# Substitutions in an antibody Fv against a bacterial NifU domain protein

The target is a bacterial NIF system FeS cluster assembly NifU C-terminal domain-containing protein.

Target sequence: MIEKIEKALKEIRPSLQADGGDVEFVSVENGIVKVRLTGACGGCPMSQMTLKQGIEKFVKKAVPEILSVEAV

Starting Fv, numbered sequentially along each chain: VH: EVQLVQSGAEVKKPGASVKVSCKASGYTFTSHGIHWVRQAPGQGLEWMGRIFPGTGYTNYAQKFQGRVTMTRDTSISTAYMELSRLRSDDTAVYYCAREPLDYWGQGTLVTVSS VL: QSVLTQPPSVSEAPRQRVTISCSGSSSILESLYVHWYQQLPGKAPKLLIYYDDIRPAGVSDRFSGSKSGTSASLAISGLQSEDEADYYCAASDPFFKSLVFGGGTKLTVL

Predicted complex (target, then binder):
């Protein structure tokens, strides 16, 4: 499970890096994947929510057994 | 409250260029992409491209590649779209919208006529 | 020739349910995410649904989205006269680096 999650996150990093951001795997517990969002984007809650949704949909497609992706 | 306020209507001749502005307020300008979408009279929506104001990174629709330039000035929270070598079928309302296109500007009518 | 195909118009009676379709190739819809926009006459579009089925805050739960195979759908229940508008599907990659609109569907509430 963790290897598949890290592979999925690795596939989306170039898209985030093009905008000056990045994503880092933190943990997975009880189907909840925790990630850290980094980069030039400010702490705007709306921007983080949209990134969370895009990341979550992509990772769930690759790893259907997860429940959600949350930023830490 | 998030607002996107666009520059006023323009009338241009074929072959000219137009530059439309989009001033953002009510959020951190550098944290959301700005998309440009046009709509010809009586027609549907057509995506032109996107800029991420934090870095200036752009993505253009293939149809507009080579004719469109999207820029921004972060000091005044303003995005710009410039379309060159205008022709009559570029007559449209041009919208800016904040990613994920949840807030839209009021639209800017650009009329291209001889 | 649009990548996303919508019916040009649909109609349904007040208080009923209508579904608006958005069709594309399976290779496109499997790799992309579908969003839905409402455009009232003379107004800028409004986001109703994004990432196939997510309703943003402030959008009525009468609107719902789904996607399966080569088709995505917007459903509107409890139709009201205020729902008369043009409806556009759009498809994008997960991070909105590219986006394409369908041709639009005019909804009439009879």
């Amino acid at each position: 499970m963790i290897e598949k999650i890290e592979k999925a996150l690795k596939e989306i990093r170039p898209s985030l890096q093009a905008d000056g951001g990045d994503v880092e795997f933190v943990s997975v517990e009880n189907g909840i994947v925790k990630v850290r969002l980094t980069g030039a984007c400010g702490g705007c809650p709306m921007s983080q929510m949209t990134l969370k949704q895009g990341i979550e949909k992509f990772v769930k497609k690759a790893v259907p057994e997860i429940l959600s992706v949350e930023a830490v | 409250e998030v607002q996107l306020v666009q520059s006023g209507a323009e009338v241009k001749k074929p072959g000219a260029s137009v530059k439309v502005s989009c001033k953002a307020s009510g959020y951190t300008f550098t944290s959301h992409g700005i998309h440009w979408v046009r709509q010809a009279p009586g027609q549907g929506l057509e995506w032109m491209g996107r800029i991420f104001p934090g870095t200036g990174y752009t993505n253009y629709a293939q149809k507009f590649q080579g004719r469109v330039t999207m820029t921004r000035d972060t000091s005044i929270s303003t995005a710009y779209m410039e379309l060159s070598r205008l022709r009559s079928d570029d007559t449209a309302v041009y919208y800016c919208a904040r990613e994920p296109l949840d807030y839209w500007g009021q639209g800017t009518l650009v009329t291209v006529s001889s | 020739q649009s990548v996303l195909t919508q019916p040009p118009s649909v109609s349904e009676a007040p208080r009923q349910r209508v579904t608006i379709s958005c069709s594309g190739s399976s290779s496109i819809l499997e790799s992309l995410y579908v969003h839905w926009y409402q455009q009232l006459p003379g107004k800028a579009p409004k986001l109703l649904i994004y990432y196939d089925d997510i309703r943003p805050a402030g959008v009525s739960d009468r609107f719902s989205g789904s996607k399966s195979g080569t088709s995505a759908s917007l459903a509107i229940s409890g139709l009201q006269s205020e729902d008369e508008a043009d409806y556009y599907c759009a498809a994008s990659d997960p991070f909105f680096k590219s986006l394409v609109f369908g041709g639009g569907t005019k909804l009439t509430v009879l």

All structures and binding effects here are computed, not measured.

## Trial 1: heavy-chain R98S, light-chain F95R

Q: Heavy-chain Arg98 grazes target Met46, while light-chain Phe95 nestles against target Ile12, Ser15, Leu16, Leu51, Gly54 and Ile55. Consider these substitutions. Do they raise, lower or preserve predicted binding?

A: They lower it sharply, and the starting design remains the current lead. No reliable pose emerges. Arginine's charge probably suits Phe95's largely hydrophobic patch poorly, though the heavy-chain change may contribute.

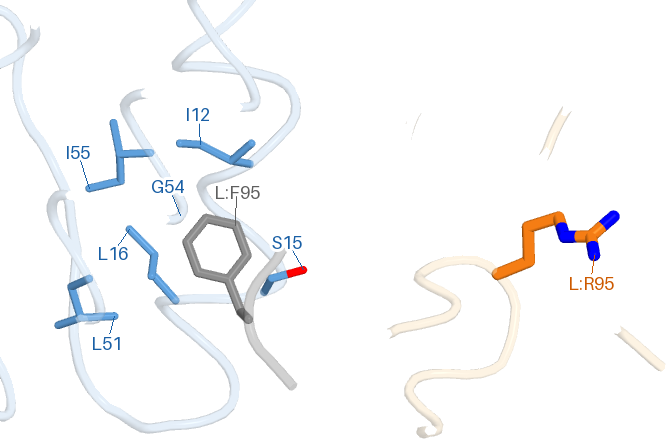
Light-chain F95R laid onto the earlier pose, with the old side chain gray, the new one orange and target residues, including Leu16 and Ile55, blue. Throughout, dashed lines are the polar contacts of just the one model drawn; the text goes by what most predictions agree on, which may be fewer bonds.

## Trial 2: light-chain S31K/Y33F

Q: Light-chain Ser31 brushes target Lys61. Light-chain Tyr33 rests on target Lys57 and hydrogen-bonds to the backbone there and at Phe58. Does S31K/Y33F disrupt association?

A: No, predicted association is promoted, and this becomes the current lead. Phe33 loses the hydrogen bonds but lies against target Lys57 and Lys61, whose hydrocarbon stems may suit a nonpolar ring. Light-chain Lys31 hardly reaches target Lys61, and light-chain Lys67 now sits near that like charge. Neither substitution can be credited alone.

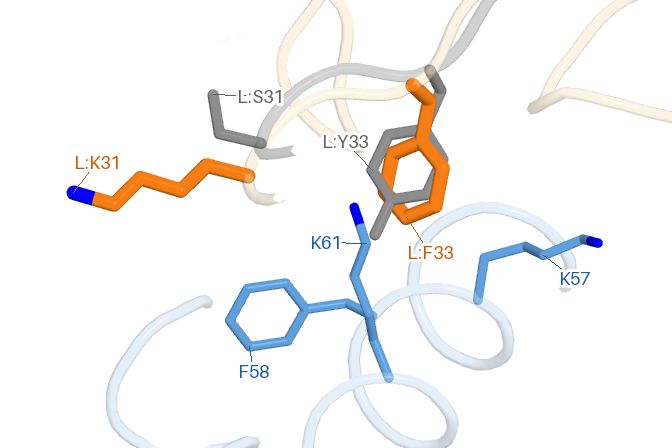
Light-chain S31K/Y33F with target Lys57, Phe58 and Lys61.

## Trial 3: heavy-chain S31V/T55N, light-chain L32F/F95Y

Q: Heavy-chain Ser31 skims target Ser47, and heavy-chain Thr55 meets target Asp19. Light-chain Leu32 grazes target Lys61, and light-chain Phe95 covers the hydrophobic patch. Could you tell me whether these substitutions improve affinity?

A: No, predicted affinity drops steeply. Light-chain Phe32 loses contact, but heavy-chain Val31 meets target Cys44 and Ser47. Heavy-chain Asn55 and light-chain Tyr95 keep their packing and add hydrogen bonds to the target backbone. The contacts do not explain the loss.

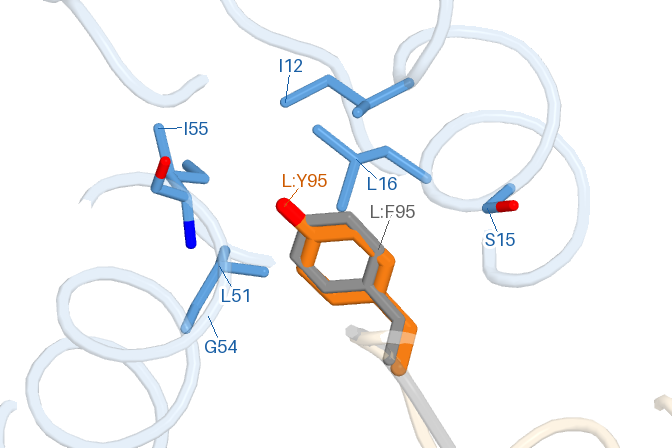
Light-chain F95Y with target Ile12, Leu16 and Ile55.

## Trial 4: heavy-chain T55A/Y57V, light-chain F33G/F95Q

Q: Heavy-chain Thr55 and Tyr57 touch target Asp19 and Ala18, respectively. Light-chain Phe33 lies against target Lys57 and Lys61, and light-chain Phe95 against the hydrophobic patch. Which direction does affinity move with these substitutions?

A: Far downward in the prediction, with no dependable pose. Removing three aromatic rings probably strips away too much packing surface.

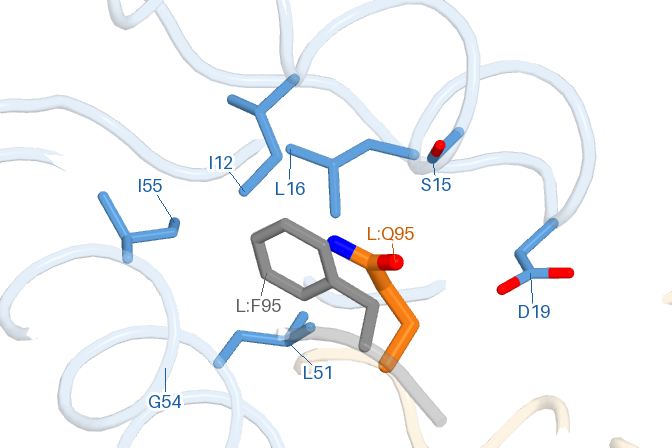
Light-chain F95Q with target Leu16, Leu51 and Ile55.

## Trial 5: heavy-chain S31Y/R50F, light-chain K31S/D53S

Q: Heavy-chain Arg50 and light-chain Asp53 form salt bridges with target Asp19 and Lys57, respectively. Heavy-chain Ser31 and light-chain Lys31 only brush the target. How do these substitutions affect recognition?

A: Predicted recognition suffers greatly. Heavy-chain Tyr31 reaches target Cys44 and Pro45, but both salt bridges disappear, which likely outweighs the added packing.

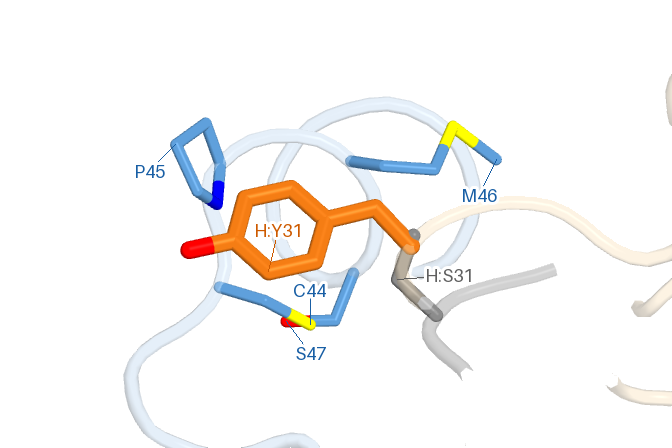
Heavy-chain S31Y with target Cys44 and Pro45.

## Trial 6: heavy-chain Y57Q, light-chain F95W

Q: Heavy-chain Tyr57 leans on target Ala18, and light-chain Phe95 occupies the hydrophobic patch. Consider this pair of substitutions. Does it raise, lower or preserve binding?

A: It lowers predicted binding severely, leaving no convincing pose. Tryptophan may be too bulky for the patch, although losing the ring over target Ala18 could also matter.

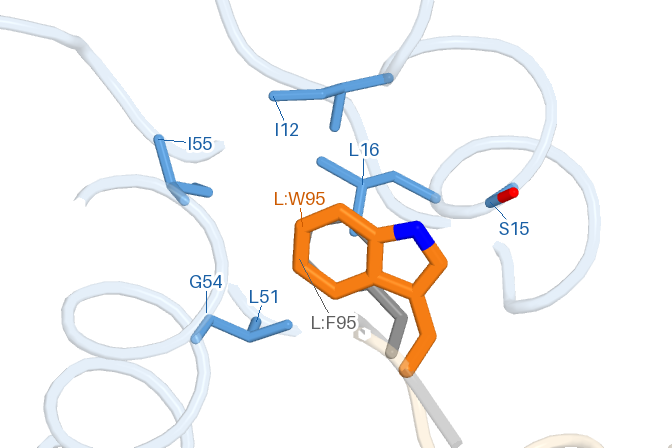
Light-chain F95W with target Ile12, Leu16 and Leu51.

## Trial 7: light-chain E30D/F95Y

Q: Light-chain Glu30 hydrogen-bonds through its backbone to target Lys61, while light-chain Phe95 contacts target Leu16 and its neighbours. Does E30D/F95Y disrupt association?

A: Yes, modelled association is badly disrupted, and the pose is uncertain. Both Tyr95 variants fare poorly, suggesting that a hydroxyl is costly to bury here, though neither isolates it.

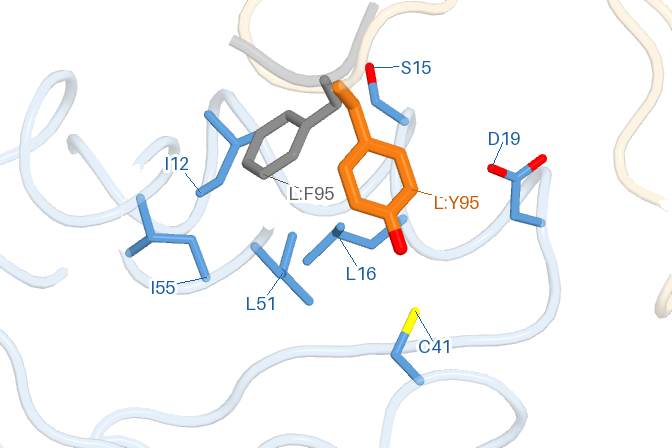
Light-chain F95Y with target Leu16, Asp19 and Ile55.

## Trial 8: heavy-chain F52L, light-chain I54V

Q: Heavy-chain Phe52 sits against target Asp19, and light-chain Ile54 against target Gln53 and Lys57. Could you tell me whether these smaller side chains improve affinity?

A: No, computed affinity drops. Leu52 keeps its contact, but Val54 only skims its partners, and light-chain Lys97 loses packing against target Ser15. A looser fit is a plausible cause.

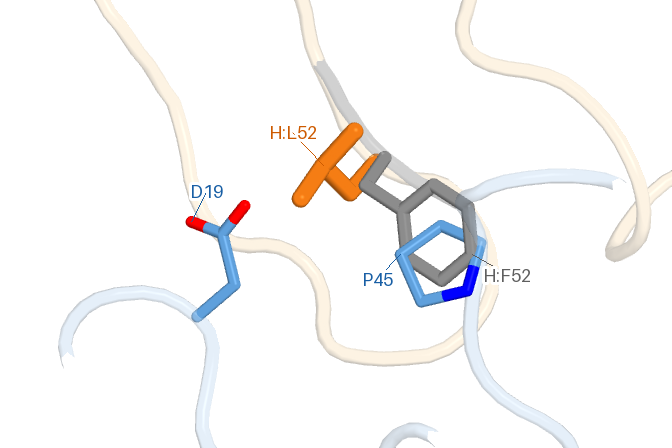
Heavy-chain F52L with target Asp19 and Pro45, the old binder laid onto the new pose.

## Trial 9: heavy-chain F52E, light-chain I54Y

Q: Again heavy-chain Phe52 starts against target Asp19, and light-chain Ile54 against target Gln53 and Lys57. Which way does affinity move with glutamate and tyrosine?

A: Downward, by prediction. Glu52 and Tyr54 hydrogen-bond to target Gln48 and Glu56, respectively, but heavy-chain Arg50 loses its salt bridge to target Asp19. A nearby negative charge may unsettle that pairing.

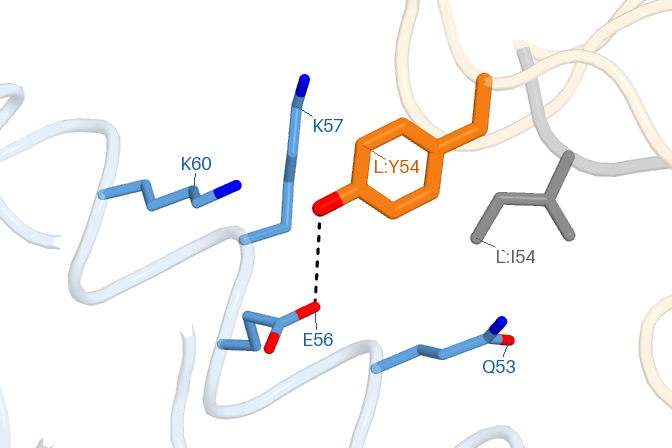
Light-chain I54Y with target Gln53, Glu56 and Lys57.

## Trial 10: heavy-chain S31T/F52R

Q: Heavy-chain Ser31 grazes target Ser47, and heavy-chain Phe52 flanks target Asp19. Could you help me understand the effect of S31T/F52R on recognition?

A: Predicted recognition suffers. Thr31 remains peripheral. Arg52 gains a salt bridge to target Asp19 while light-chain Lys97 loses its own, so the new charge may merely displace an existing partner.

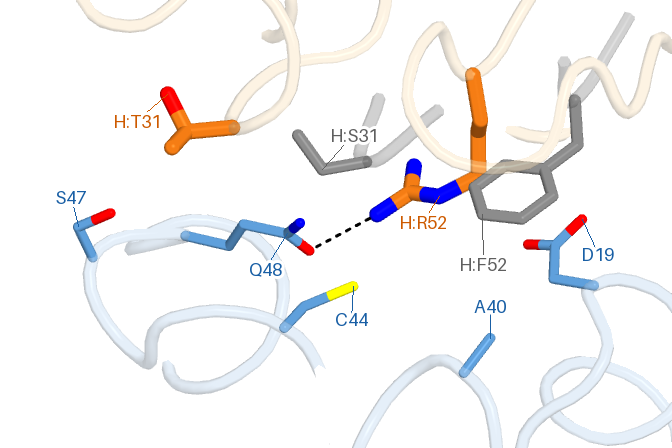
Heavy-chain S31T/F52R with target Asp19, Ser47 and Gln48.

## Trial 11: light-chain K31L/Y51D/D53E/I54L

Q: Light-chain Tyr51 and Ile54 press against target Gln53 and Lys57, and light-chain Asp53 pairs with that lysine. Light-chain Lys31 brushes target Lys61. Consider these replacements. Do they raise, lower or preserve binding?

A: They lower predicted binding greatly, and no trustworthy pose results. Extra negative charge near target Lys57 probably cannot replace the tyrosine's broad contact with the helix.

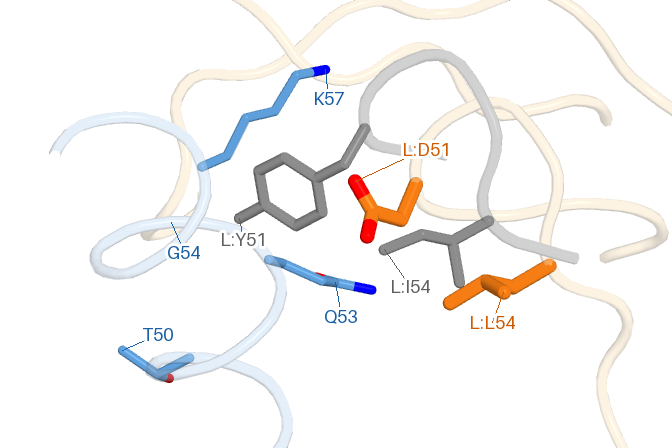
Light-chain Y51D/I54L with target Gln53, Gly54 and Lys57.

## Trial 12: heavy-chain T55R/Y57H, light-chain P94V/S98N

Q: Heavy-chain Thr55 and Tyr57 touch target Asp19 and Ala18. Light-chain Pro94 meets target Gly54 and Phe58, while light-chain Ser98 has no lasting contact. Do these substitutions disrupt association?

A: No, predicted association is promoted, and all four enter the current lead. Arg55 retains the contact with target Asp19 and hydrogen-bonds to the backbone of target Gln17. His57 and Val94 keep their predecessors' partners, and Asn98 stays uninvolved.

Elsewhere, light-chain Tyr50 engages target Gln53 and heavy-chain Pro100 meets target Thr50, while light-chain Phe95 and Lys97 shed some packing. Arginine's reach and charge may suit this acidic helix end, but its share of the gain is unknown.

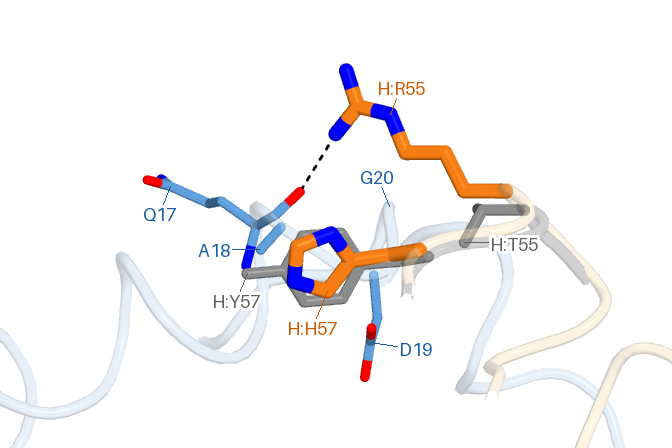
Heavy-chain T55R/Y57H with target Gln17, Ala18 and Asp19.

## Trial 13: heavy-chain H57Y, light-chain K31D/F33Y/V94P

Q: Heavy-chain His57 touches target Ala18, and light-chain Lys31 skims target Lys61. Light-chain Phe33 and Val94 together cover target Gly54, Lys57, Phe58 and Lys61. Which direction does affinity move with three reversions and a new aspartate?

A: Sharply downward in the model. Asp31 forms a salt bridge with target Lys61, but light-chain Tyr33 trades packing for a backbone hydrogen bond, and light-chain Tyr50 leaves target Gln53. The lost packing may matter more than an added charge pair.

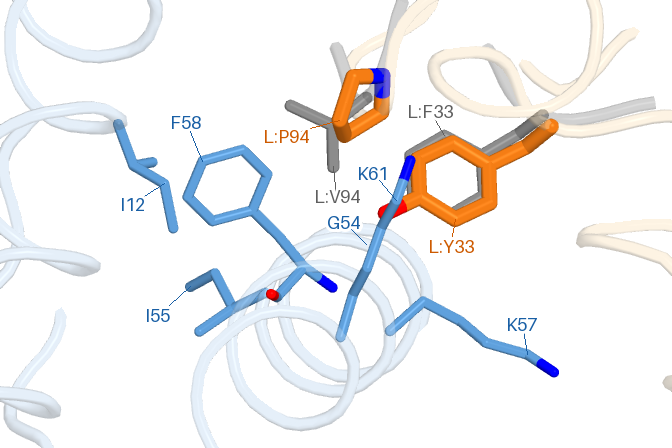
Light-chain F33Y/V94P with target Gly54, Lys57, Phe58 and Lys61.

## Trial 14: heavy-chain F52H/T58I

Q: Heavy-chain Phe52 now contacts target Asp19 and Ala40, while heavy-chain Thr58 has no stable target partner. What does F52H/T58I do to recognition?

A: Predicted recognition improves, making this the current lead. His52 stays against target Asp19, and Ile58 makes no consistent contact. A polar ring may suit the aspartate better, but no new contact explains the gain, and either substitution could be responsible.

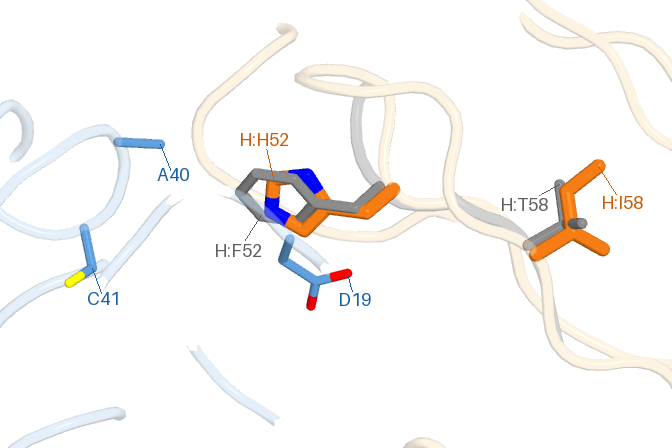
Heavy-chain F52H/T58I with target Asp19, Ala40 and Cys41.

## Trial 15: heavy-chain S31Y, light-chain K97W

Q: Heavy-chain Ser31 now rests on target Cys44. Light-chain Lys97 hydrogen-bonds to target Ser15 and forms a salt bridge with target Asp19. Consider these aromatic replacements. Do they raise, lower or preserve binding?

A: They lower predicted binding sharply. Tyr31 meets target Ala40 and Cys44, while Trp97 lies against target Ser15 and Ala18. The salt bridge gives way to a hydrogen bond, probably a poor exchange, though Tyr31 may share the blame.

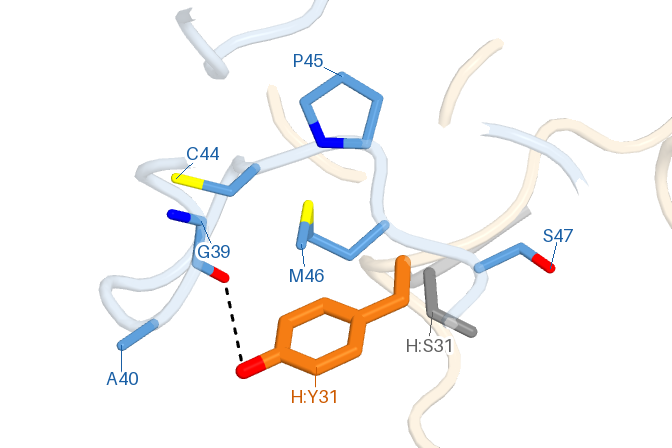
Heavy-chain S31Y with target Ala40 and Cys44.

## The final design and what the target wants

The best design comes from trial 14 and is predicted to bind far better than the start. It carries heavy-chain F52H/T55R/Y57H/T58I and light-chain S31K/Y33F/P94V/S98N.

Final sequence: VH: EVQLVQSGAEVKKPGASVKVSCKASGYTFTSHGIHWVRQAPGQGLEWMGRIHPGRGHINYAQKFQGRVTMTRDTSISTAYMELSRLRSDDTAVYYCAREPLDYWGQGTLVTVSS VL: QSVLTQPPSVSEAPRQRVTISCSGSSSILEKLFVHWYQQLPGKAPKLLIYYDDIRPAGVSDRFSGSKSGTSASLAISGLQSEDEADYYCAASDVFFKNLVFGGGTKLTVL

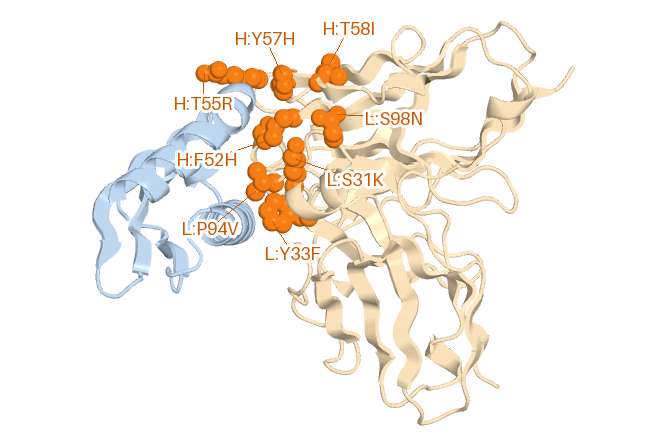
The final complex, with the target pale blue, the binder pale orange and side chains that differ from the start as orange spheres.

No substitution is tested alone, so preferences at single positions are inferences. The predictions favor phenylalanine at light-chain 95, against target Ile12, Leu16, Leu51 and Ile55. Every variant with a charged, more polar or larger residue there fares far worse.

Around target Asp19, they favor positive side chains at heavy-chain 50 and light-chain 97, supported by heavy-chain His52, Arg55 and His57. Every variant that loses either salt bridge falls behind.

Along the target helix from Gln53 to Lys61, they favor aromatic and branched hydrophobic packing from light-chain Phe33, Tyr50, Tyr51, Ile54 and Val94, with light-chain Asp53 pairing with target Lys57. They argue against thinning this packing, and against adding peripheral contacts at the expense of the hydrophobic anchor or the established salt bridges.